Fitting a minibinder to a DUF7508 protein

A tryptophan on a loop is the landmark of this site on a DUF7508 domain-containing protein from Nitrososphaerota. Near it, a methionine and an isoleucine offer nonpolar surface among histidines and positively charged side chains.

The target sequence is: MNSTESGESWSQWLDFDKSNVSSIPECAGVFGMHASMKILFIGSTQNLRNSLLESLSTPCRDKAKRFRYMITESPDEVKAQILKEYIEKHDGKLPLCMERI

The starting binder, a helical protein of 79 residues, is: SPEMARVKAELQRMIRALMAEKDPAKRKAKLEAIRKKLEAAAKSKEGLAVIKELALQFESPILYNEPELAEVFRQYYDQ

Predicted complex (target, then binder):
Amino acid sequence: MNSTESGESWSQWLDFDKSNVSSIPECAGVFGMHASMKILFIGSTQNLRNSLLESLSTPCRDKAKRFRYMITESPDEVKAQILKEYIEKHDGKLPLCMERI
Amino acid sequence: SPEMARVKAELQRMIRALMAEKDPAKRKAKLEAIRKKLEAAAKSKEGLAVIKELALQFESPILYNEPELAEVFRQYYDQ
């Protein structure tokens, strides 16, 4: 999903480092993270900057090299749709960092 | 180089054609053609740079919609 029906759209992919993450707005939204062309995590949050900052030191998510975000007032609903589409295209599998132990 | 610009342009066209193809057998054939052309390009430093440029250009659609193509590109991230 590149955008929602309400016109919300993804940012470009950015290098996952403290400098880029610190510039992200403190808005509700959805974010995605990947390394080496493999999606690691798709998350929803009430504060994009804080969640991405926390991800820099979160096991598994700290392996990401690139991230992107989408500002939305409905982060949980938007995340659910994005994950549904991802799972359908990936043989029923979740992103790596979202798999349970 | 002009040669690598032609290789890049052809690969862009091939990737777009794969993403537009709905027939599973034709998709498999297109994927294999891309795999072979990437393998040939990967024999040089210039070709590896083109491969990485293509991965960045198609980053979102490959990551979310083309897991088989993503696996092909991943082979060149550790080289």
């Amino acid at each position: 999903m590149n955008s929602t029906e309400s016109g919300e759209s993804w940012s470009q992919w950015l290098d996952f480092d403290k400098s880029n993450v610190s510039s992200i707005p403190e808005c509700a939204g959805v974010f995605g993270m990947h390394a080496s062309m493999k999606i690691l995590f798709i998350g929803s949050t009430q504060n994009l900057r804080n969640s991405l900052l926390e991800s820099l030191s979160t096991p598994c998510r700290d392996k990401a090299k690139r991230f992107r975000y989408m500002i939305t007032e409905s982060p949980d609903e938007v995340k659910a749709q994005i994950l549904k589409e991802y799972i359908e295209k990936h043989d029923g599998k979740l992103p790596l960092c979202m798999e349970r132990i | 180089s002009p040669e690598m610009a032609r290789v890049k342009a052809e690969l862009q066209r091939m990737i777009r054609a794969l993403m537009a193809e709905k027939d599973p057998a034709k998709r498999k054939a297109k994927l294999e053609a891309i795999r072979k052309k990437l393998e040939a390009a990967a024999k040089s430093k210039e070709g590896l740079a083109v491969i990485k440029e293509l991965a960045l250009q198609f980053e979102s659609p490959i990551l979310y919609n083309e897991p088989e193509l993503a696996e092909v590109f991943r082979q060149y991230y550790d080289q």

The binder's third helix lays L63 against target W13, H34, M37, K38 and I39, with Y64 beside it, while binder E59 and S60 reach target R66 and R68, respectively. The fourth helix meets target S36, M37 and H90. Each step alters the template, meaning the best design so far. All structures and outcomes here are computed, and none has been confirmed by experiment.

What does L63->F + P67->Y + Y77->I do across the third and fourth helices? It is predicted to impair binding. Beyond the leucine's contacts, binder P67 rests on target H90 and binder Y77 on target S36 and M37. The variant cannot be placed reliably, so its contacts are unknown.

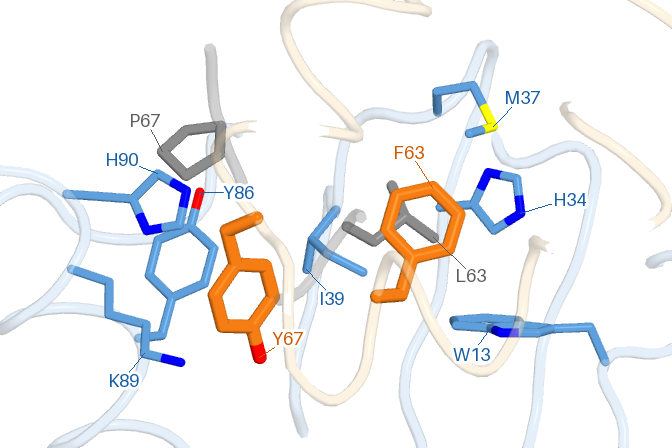
L63->F and P67->Y near target W13, M37 and H90, with old side chains gray, new ones orange and target residues blue. Only one of the repeated predictions is pictured each time, with dashes for its possible hydrogen bonds; only those that persist from model to model count as bonds in the text.

How does E59->Q + L63->R + Y64->F + R74->E fare in the same helices? The calculation strongly disfavors it and finds no dependable arrangement. Putting a charge in the leucine's largely nonpolar seat may be costly, but the other substitutions could share the blame.

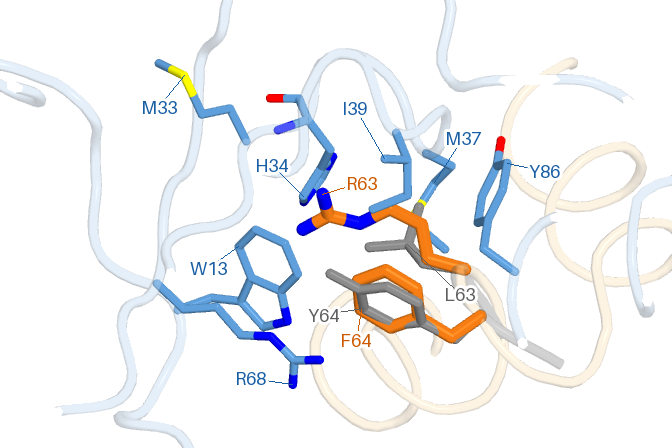
L63->R and Y64->F, laid onto the template's pose, near target W13, I39 and R68.

What about L63->W alone? The modelled interaction gets weaker. Leucine fits between target W13 and the stretch from H34 to I39, whereas the variant has no settled position, suggesting that a bulky indole ring crowds this spot.

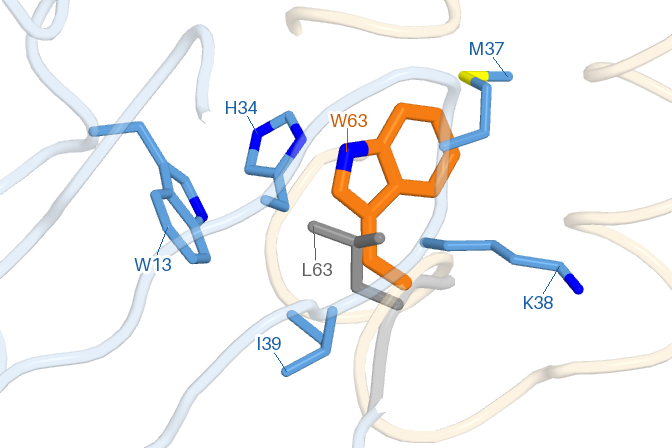
L63->W among target W13, H34, M37, K38 and I39.

Does A42->G, in the second helix, matter? It is predicted to be harmless but no real help, so the template stays. Neither residue keeps contact with the target.

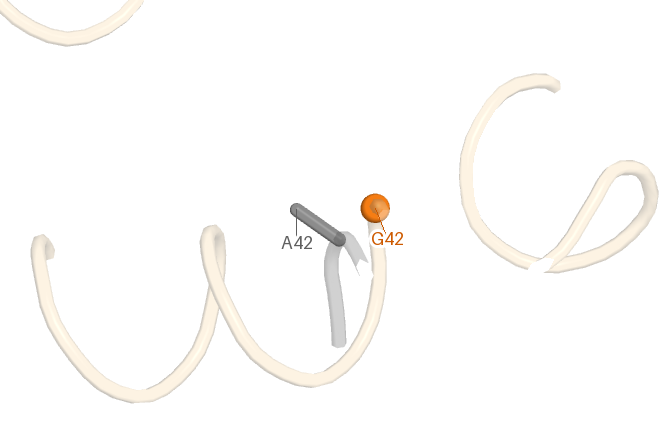
A42->G, with no target residue close enough to draw.

What happens when E59->R reverses a charge on the third helix? Binding is predicted to improve greatly, and this becomes the template. Arginine still lies against target W13 and H34, but gives up glutamate's hydrogen bond to H34 and salt bridge to target R66, now a neighbor of like charge. Binder Q79 gains a backbone hydrogen bond with target S36, while binder L63 and Y64 lose some contacts. Arginine may suit the face of the tryptophan ring, though the contacts do not readily explain so large a gain.

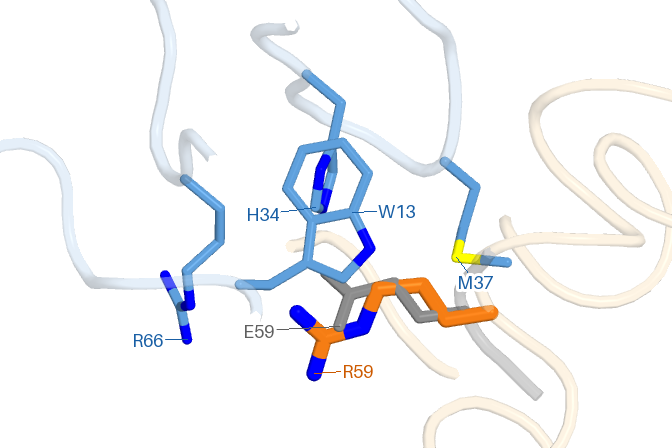
E59->R beside target W13, H34 and R66.

Where does P2->E + S60->E + F73->M lead from there? It is predicted to be very harmful. Position 2, in the first helix, stays off the interface, and M73, in the fourth, settles against target M37. Binder E60 trades serine's hydrogen bonds to target W13 and R68 for a salt bridge to R68. The missing W13 bond may matter.

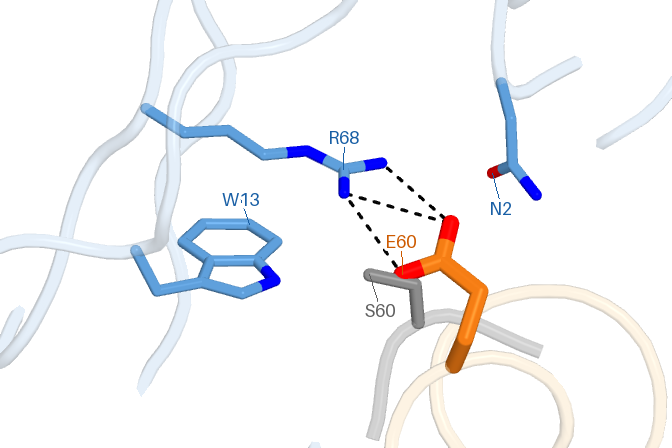
S60->E near target N2, W13 and R68.

What comes of L63->R + Y64->A + D78->L? The modelled interaction gets much weaker, with no trustworthy placement. Besides the leucine, this removes a tyrosine touching target I39 and R68 and an aspartate in the binder's tail that hydrogen-bonds to target S36.

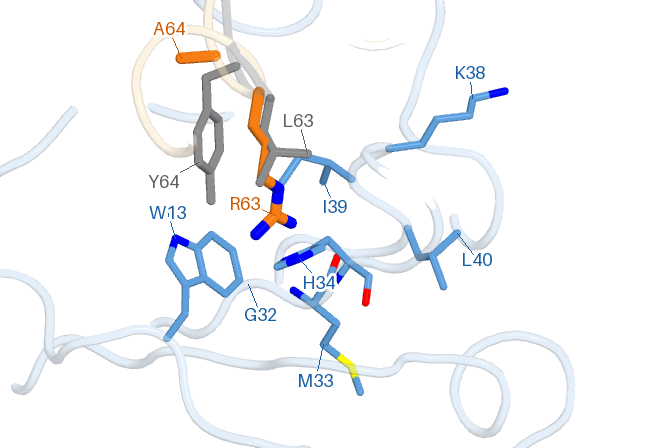
L63->R and Y64->A, laid onto the template's pose, near target W13, H34 and I39.

How do the aliphatic substitutions L63->V + P67->I + Y77->L compare? They are predicted to impair binding severely. The original residues cover the target's W13 patch, H90 and M37, and the replacements cannot be located with any certainty. Nonpolar character alone seems insufficient.

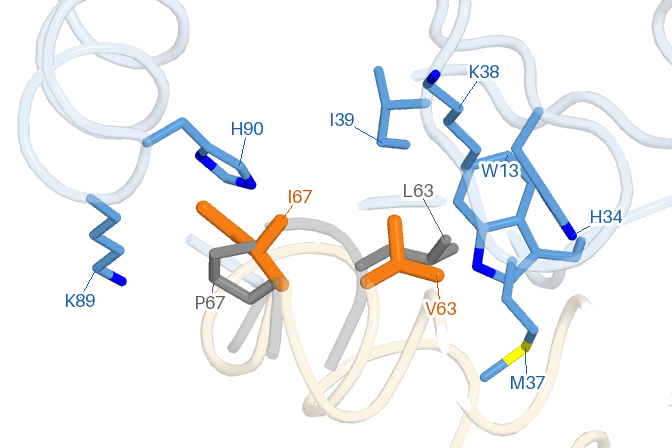
L63->V and P67->I near target W13, M37 and H90.

What follows from R59->E + S60->E + Y64->F + F73->M? This set is strongly disfavored by the calculation. Binder E59 recovers its bonds to target H34 and R66, and F64 lies against target I39, I42, R68 and Y86. However, E60 lacks serine's hydrogen bonds, M73 makes no lasting contact, and Q79 loses its backbone bond to target S36. A restored salt bridge is no guarantee of progress.

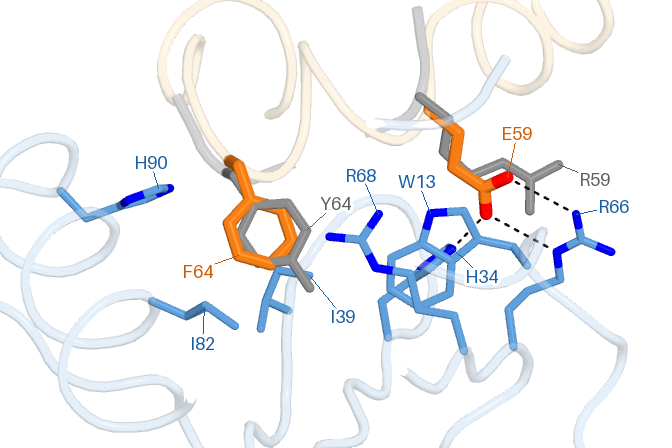
Y64->F and R59->E near target W13, H34, I39, R66 and R68.

What does S60->D + P61->E + Y64->F do to the third helix? It is predicted to be helpful and is carried forward. Binder D60 both hydrogen-bonds to target W13 and forms a salt bridge with target R68. F64 loses tyrosine's hydrogen bond to R68 but touches target W13 as well as I39 and R68, while E61 has no steady partner. Aspartate's double role is a plausible contributor, though it is not tested alone.

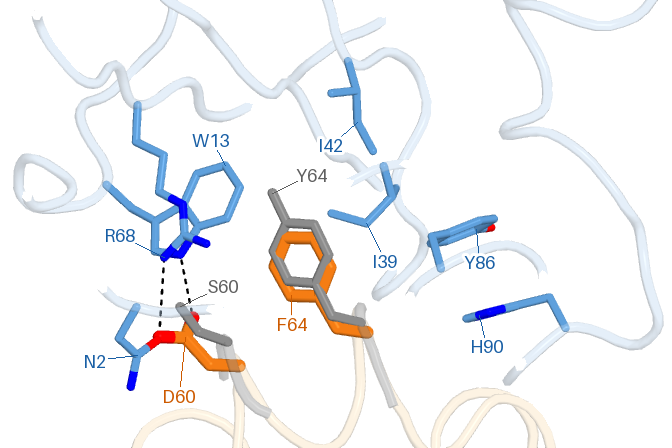
Y64->F and S60->D near target W13, I39 and R68.

How does the new template take D60->I + L63->M + Q79->D? Predicted binding falls sharply. Binder I60 touches target W13 but cannot make aspartate's polar bonds, and both M63 and F64 lose contact with W13. A new salt bridge from D79, in the tail, to target R66 apparently cannot compensate.

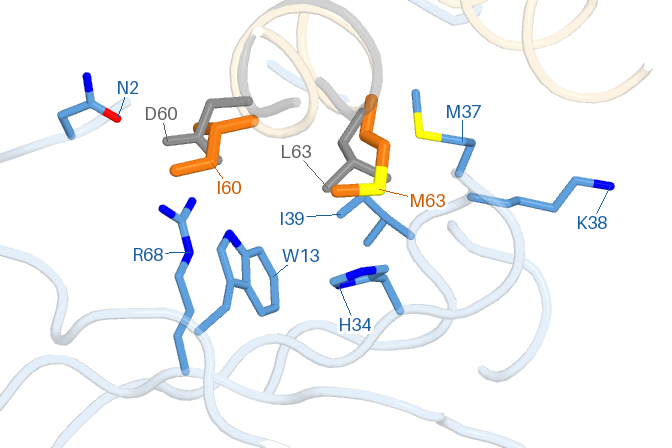
L63->M and D60->I near target W13, M37 and R68.

What is the effect of R59->V + N65->S + A70->N? The calculation disfavors it heavily and leaves the binder's position unresolved. Binder N65 and A70, in the third and fourth helices, only graze the target, so removing the arginine that lies on target W13 is the likelier cause.

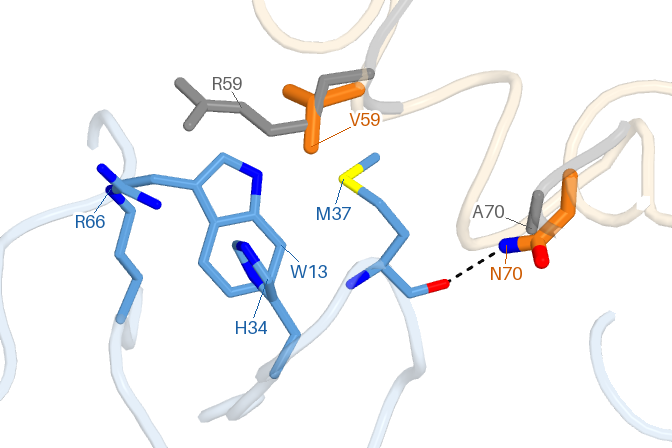
R59->V and A70->N near target W13, M37 and R66.

And L63->A + F64->Y + Y77->G + Q79->E? Predicted binding is about unchanged, and the template stays. Binder A63 retains only target H34 and M37, G77 loses M37, and binder D60 loses its polar bonds. Meanwhile Y64 hydrogen-bonds to target I82, E85, Y86 and H90, E79 engages target S36 and K65, and R59 leaves target W13 and pairs with target D15. This rearrangement may offset the losses.

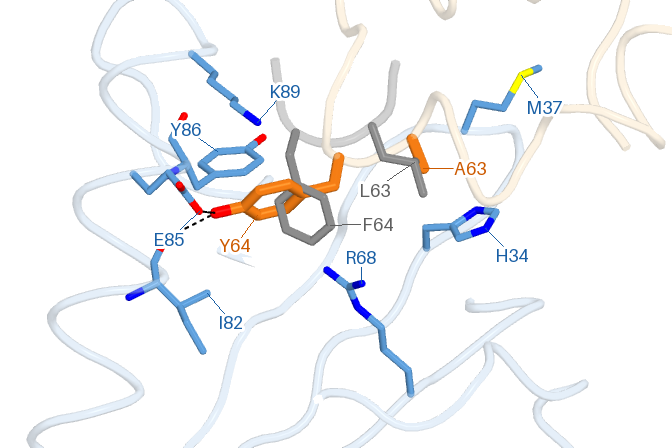
F64->Y and L63->A near target H34, M37, E85 and Y86.

What does A55->V + F64->I + D78->Y bring? The modelled interaction becomes far weaker. V55, in the third helix, makes fuller contact with target M37, but I64 leaves target W13 and R68 for Y86 and H90, keeping I39. Y78 holds target S36 only through its own backbone. Losing the aromatic ring at 64 may be part of the cost.

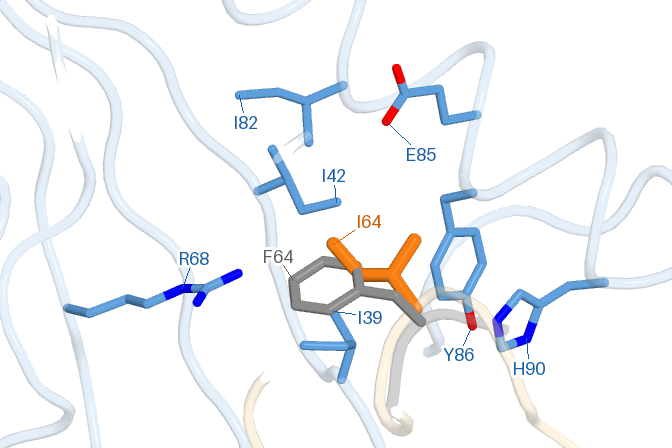
F64->I near target I39, R68, Y86 and H90.

How does L63->I + F64->Y + R74->H + D78->R turn out? It is predicted to do great harm. The substitutions alter both the pair resting on target W13 and I39 and the pair hydrogen-bonding to target S36. No credible complex emerges to show which matters more.

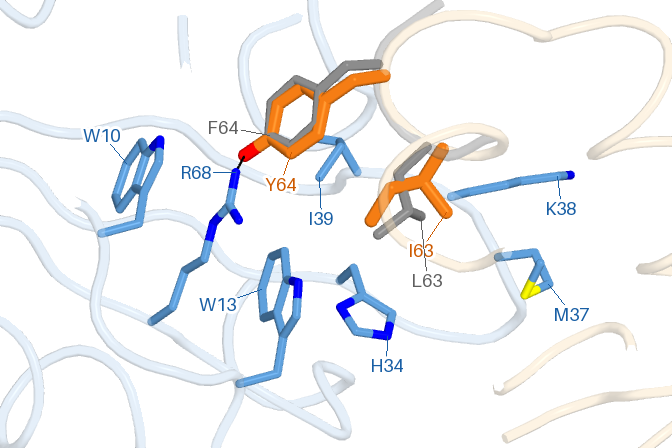
L63->I and F64->Y near target W13, I39 and R68.

Does the extra methylene of D60->E make a difference? Yes, it is predicted to impair binding. The salt bridge to target R68 survives, but the hydrogen bond to target W13 goes, as does binder F64's contact with that ring. With charge unchanged, the shorter side chain appears better sized to reach both partners.

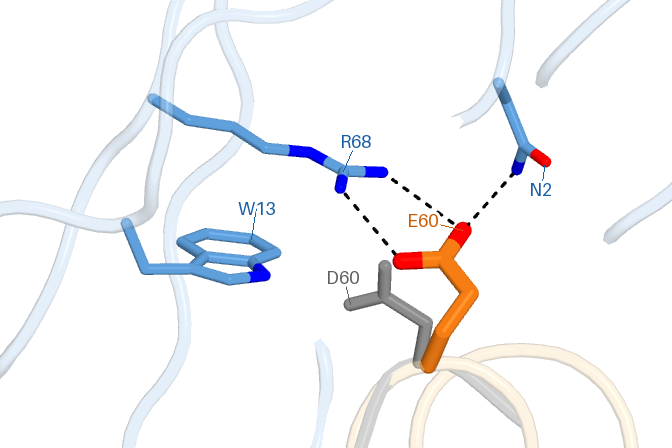
D60->E near target N2, W13 and R68.

What about K8->L + K36->A + A40->E + I62->L? The calculation favors it, making it the template. Binder positions 8, 36 and 40, in the first two helices, have no steady target contact. L62, in the third, rests on target M37 as isoleucine does, and Q79 loses its backbone bond to target S36. The contacts leave this gain unexplained.

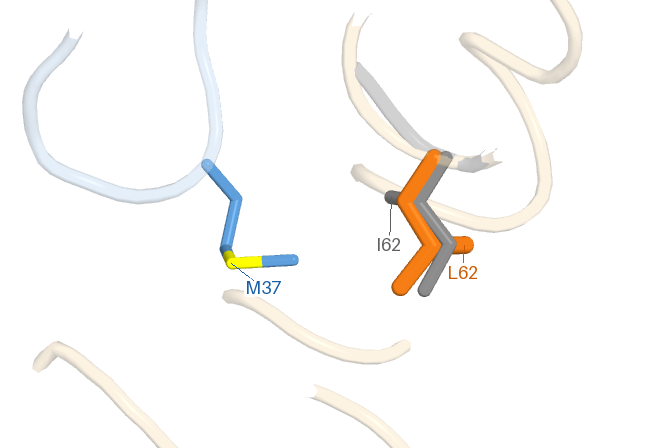
I62->L beside target M37.

Where does L18->F + A55->G + R59->E take the design? Binding is predicted to suffer greatly. F18, in the first helix, is off the interface, and G55 brushes target M37 just as alanine does. E59 again bonds to target H34 and R66. The result agrees with the earlier preference for arginine, although glycine could also loosen the helix.

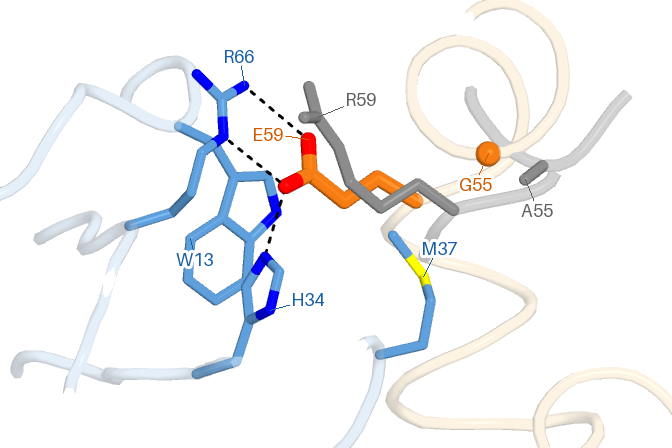
R59->E and A55->G near target W13, H34, M37 and R66.

Does E68->L, in the fourth helix, change anything? The modelled interaction stays about the same, and the substitution is not kept. Neither side chain has a regular partner on the target.

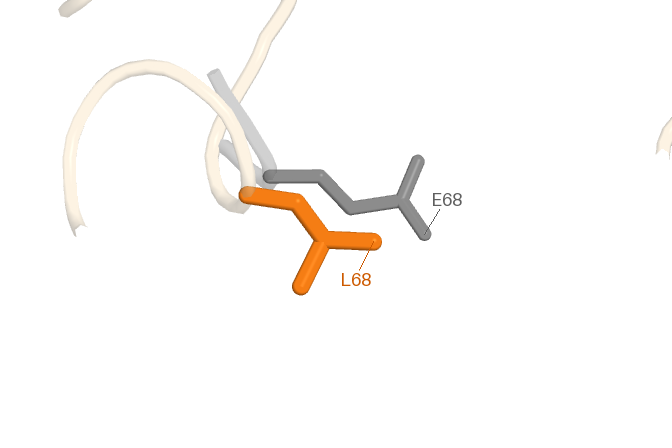
E68->L, with no target residue near enough to show.

The best design carries K8->L + K36->A + A40->E + E59->R + S60->D + P61->E + I62->L + Y64->F. It is predicted to bind far better than the start, and its interface is modelled with confidence.

Its sequence is: SPEMARVLAELQRMIRALMAEKDPAKRKAKLEAIRAKLEEAAKSKEGLAVIKELALQFRDELLFNEPELAEVFRQYYDQ

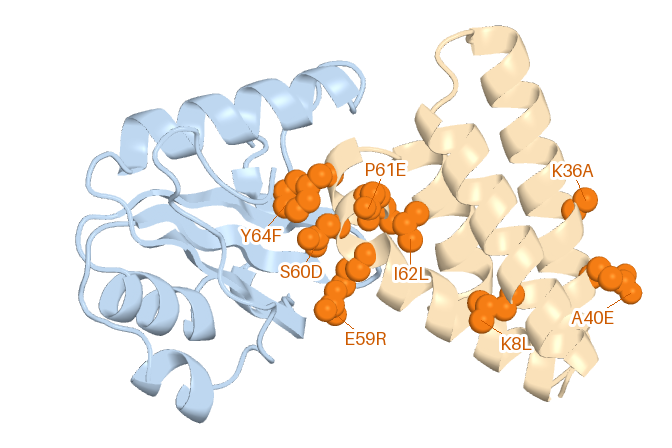
The final complex, with the target pale blue, the binder pale orange and side chains that differ from the start as orange spheres.

The predictions favor a binder whose third helix surrounds target W13. At binder position 59 they prefer arginine to glutamate, despite nearby target R66. At 60 they favor aspartate, which links target W13 and R68. Leucine suits 63, and an aromatic ring suits 64, with phenylalanine in the best design. Around this core, binder L62 and Y77 cover target M37, P67 meets target H90, and R74 and D78 lie against target S36.

The clearest things to avoid, each disfavored in a direct comparison, are glutamate at 59 or 60 and tryptophan at 63. Most other replacements of L63, and nonaromatic residues at 64, also fare poorly in the calculation, though only in combinations. Alanine at 63 breaks even in a variant whose interface rearranges, so the side chains this target is predicted to favor depend on their neighbors, and complementary charge alone is a poor guide.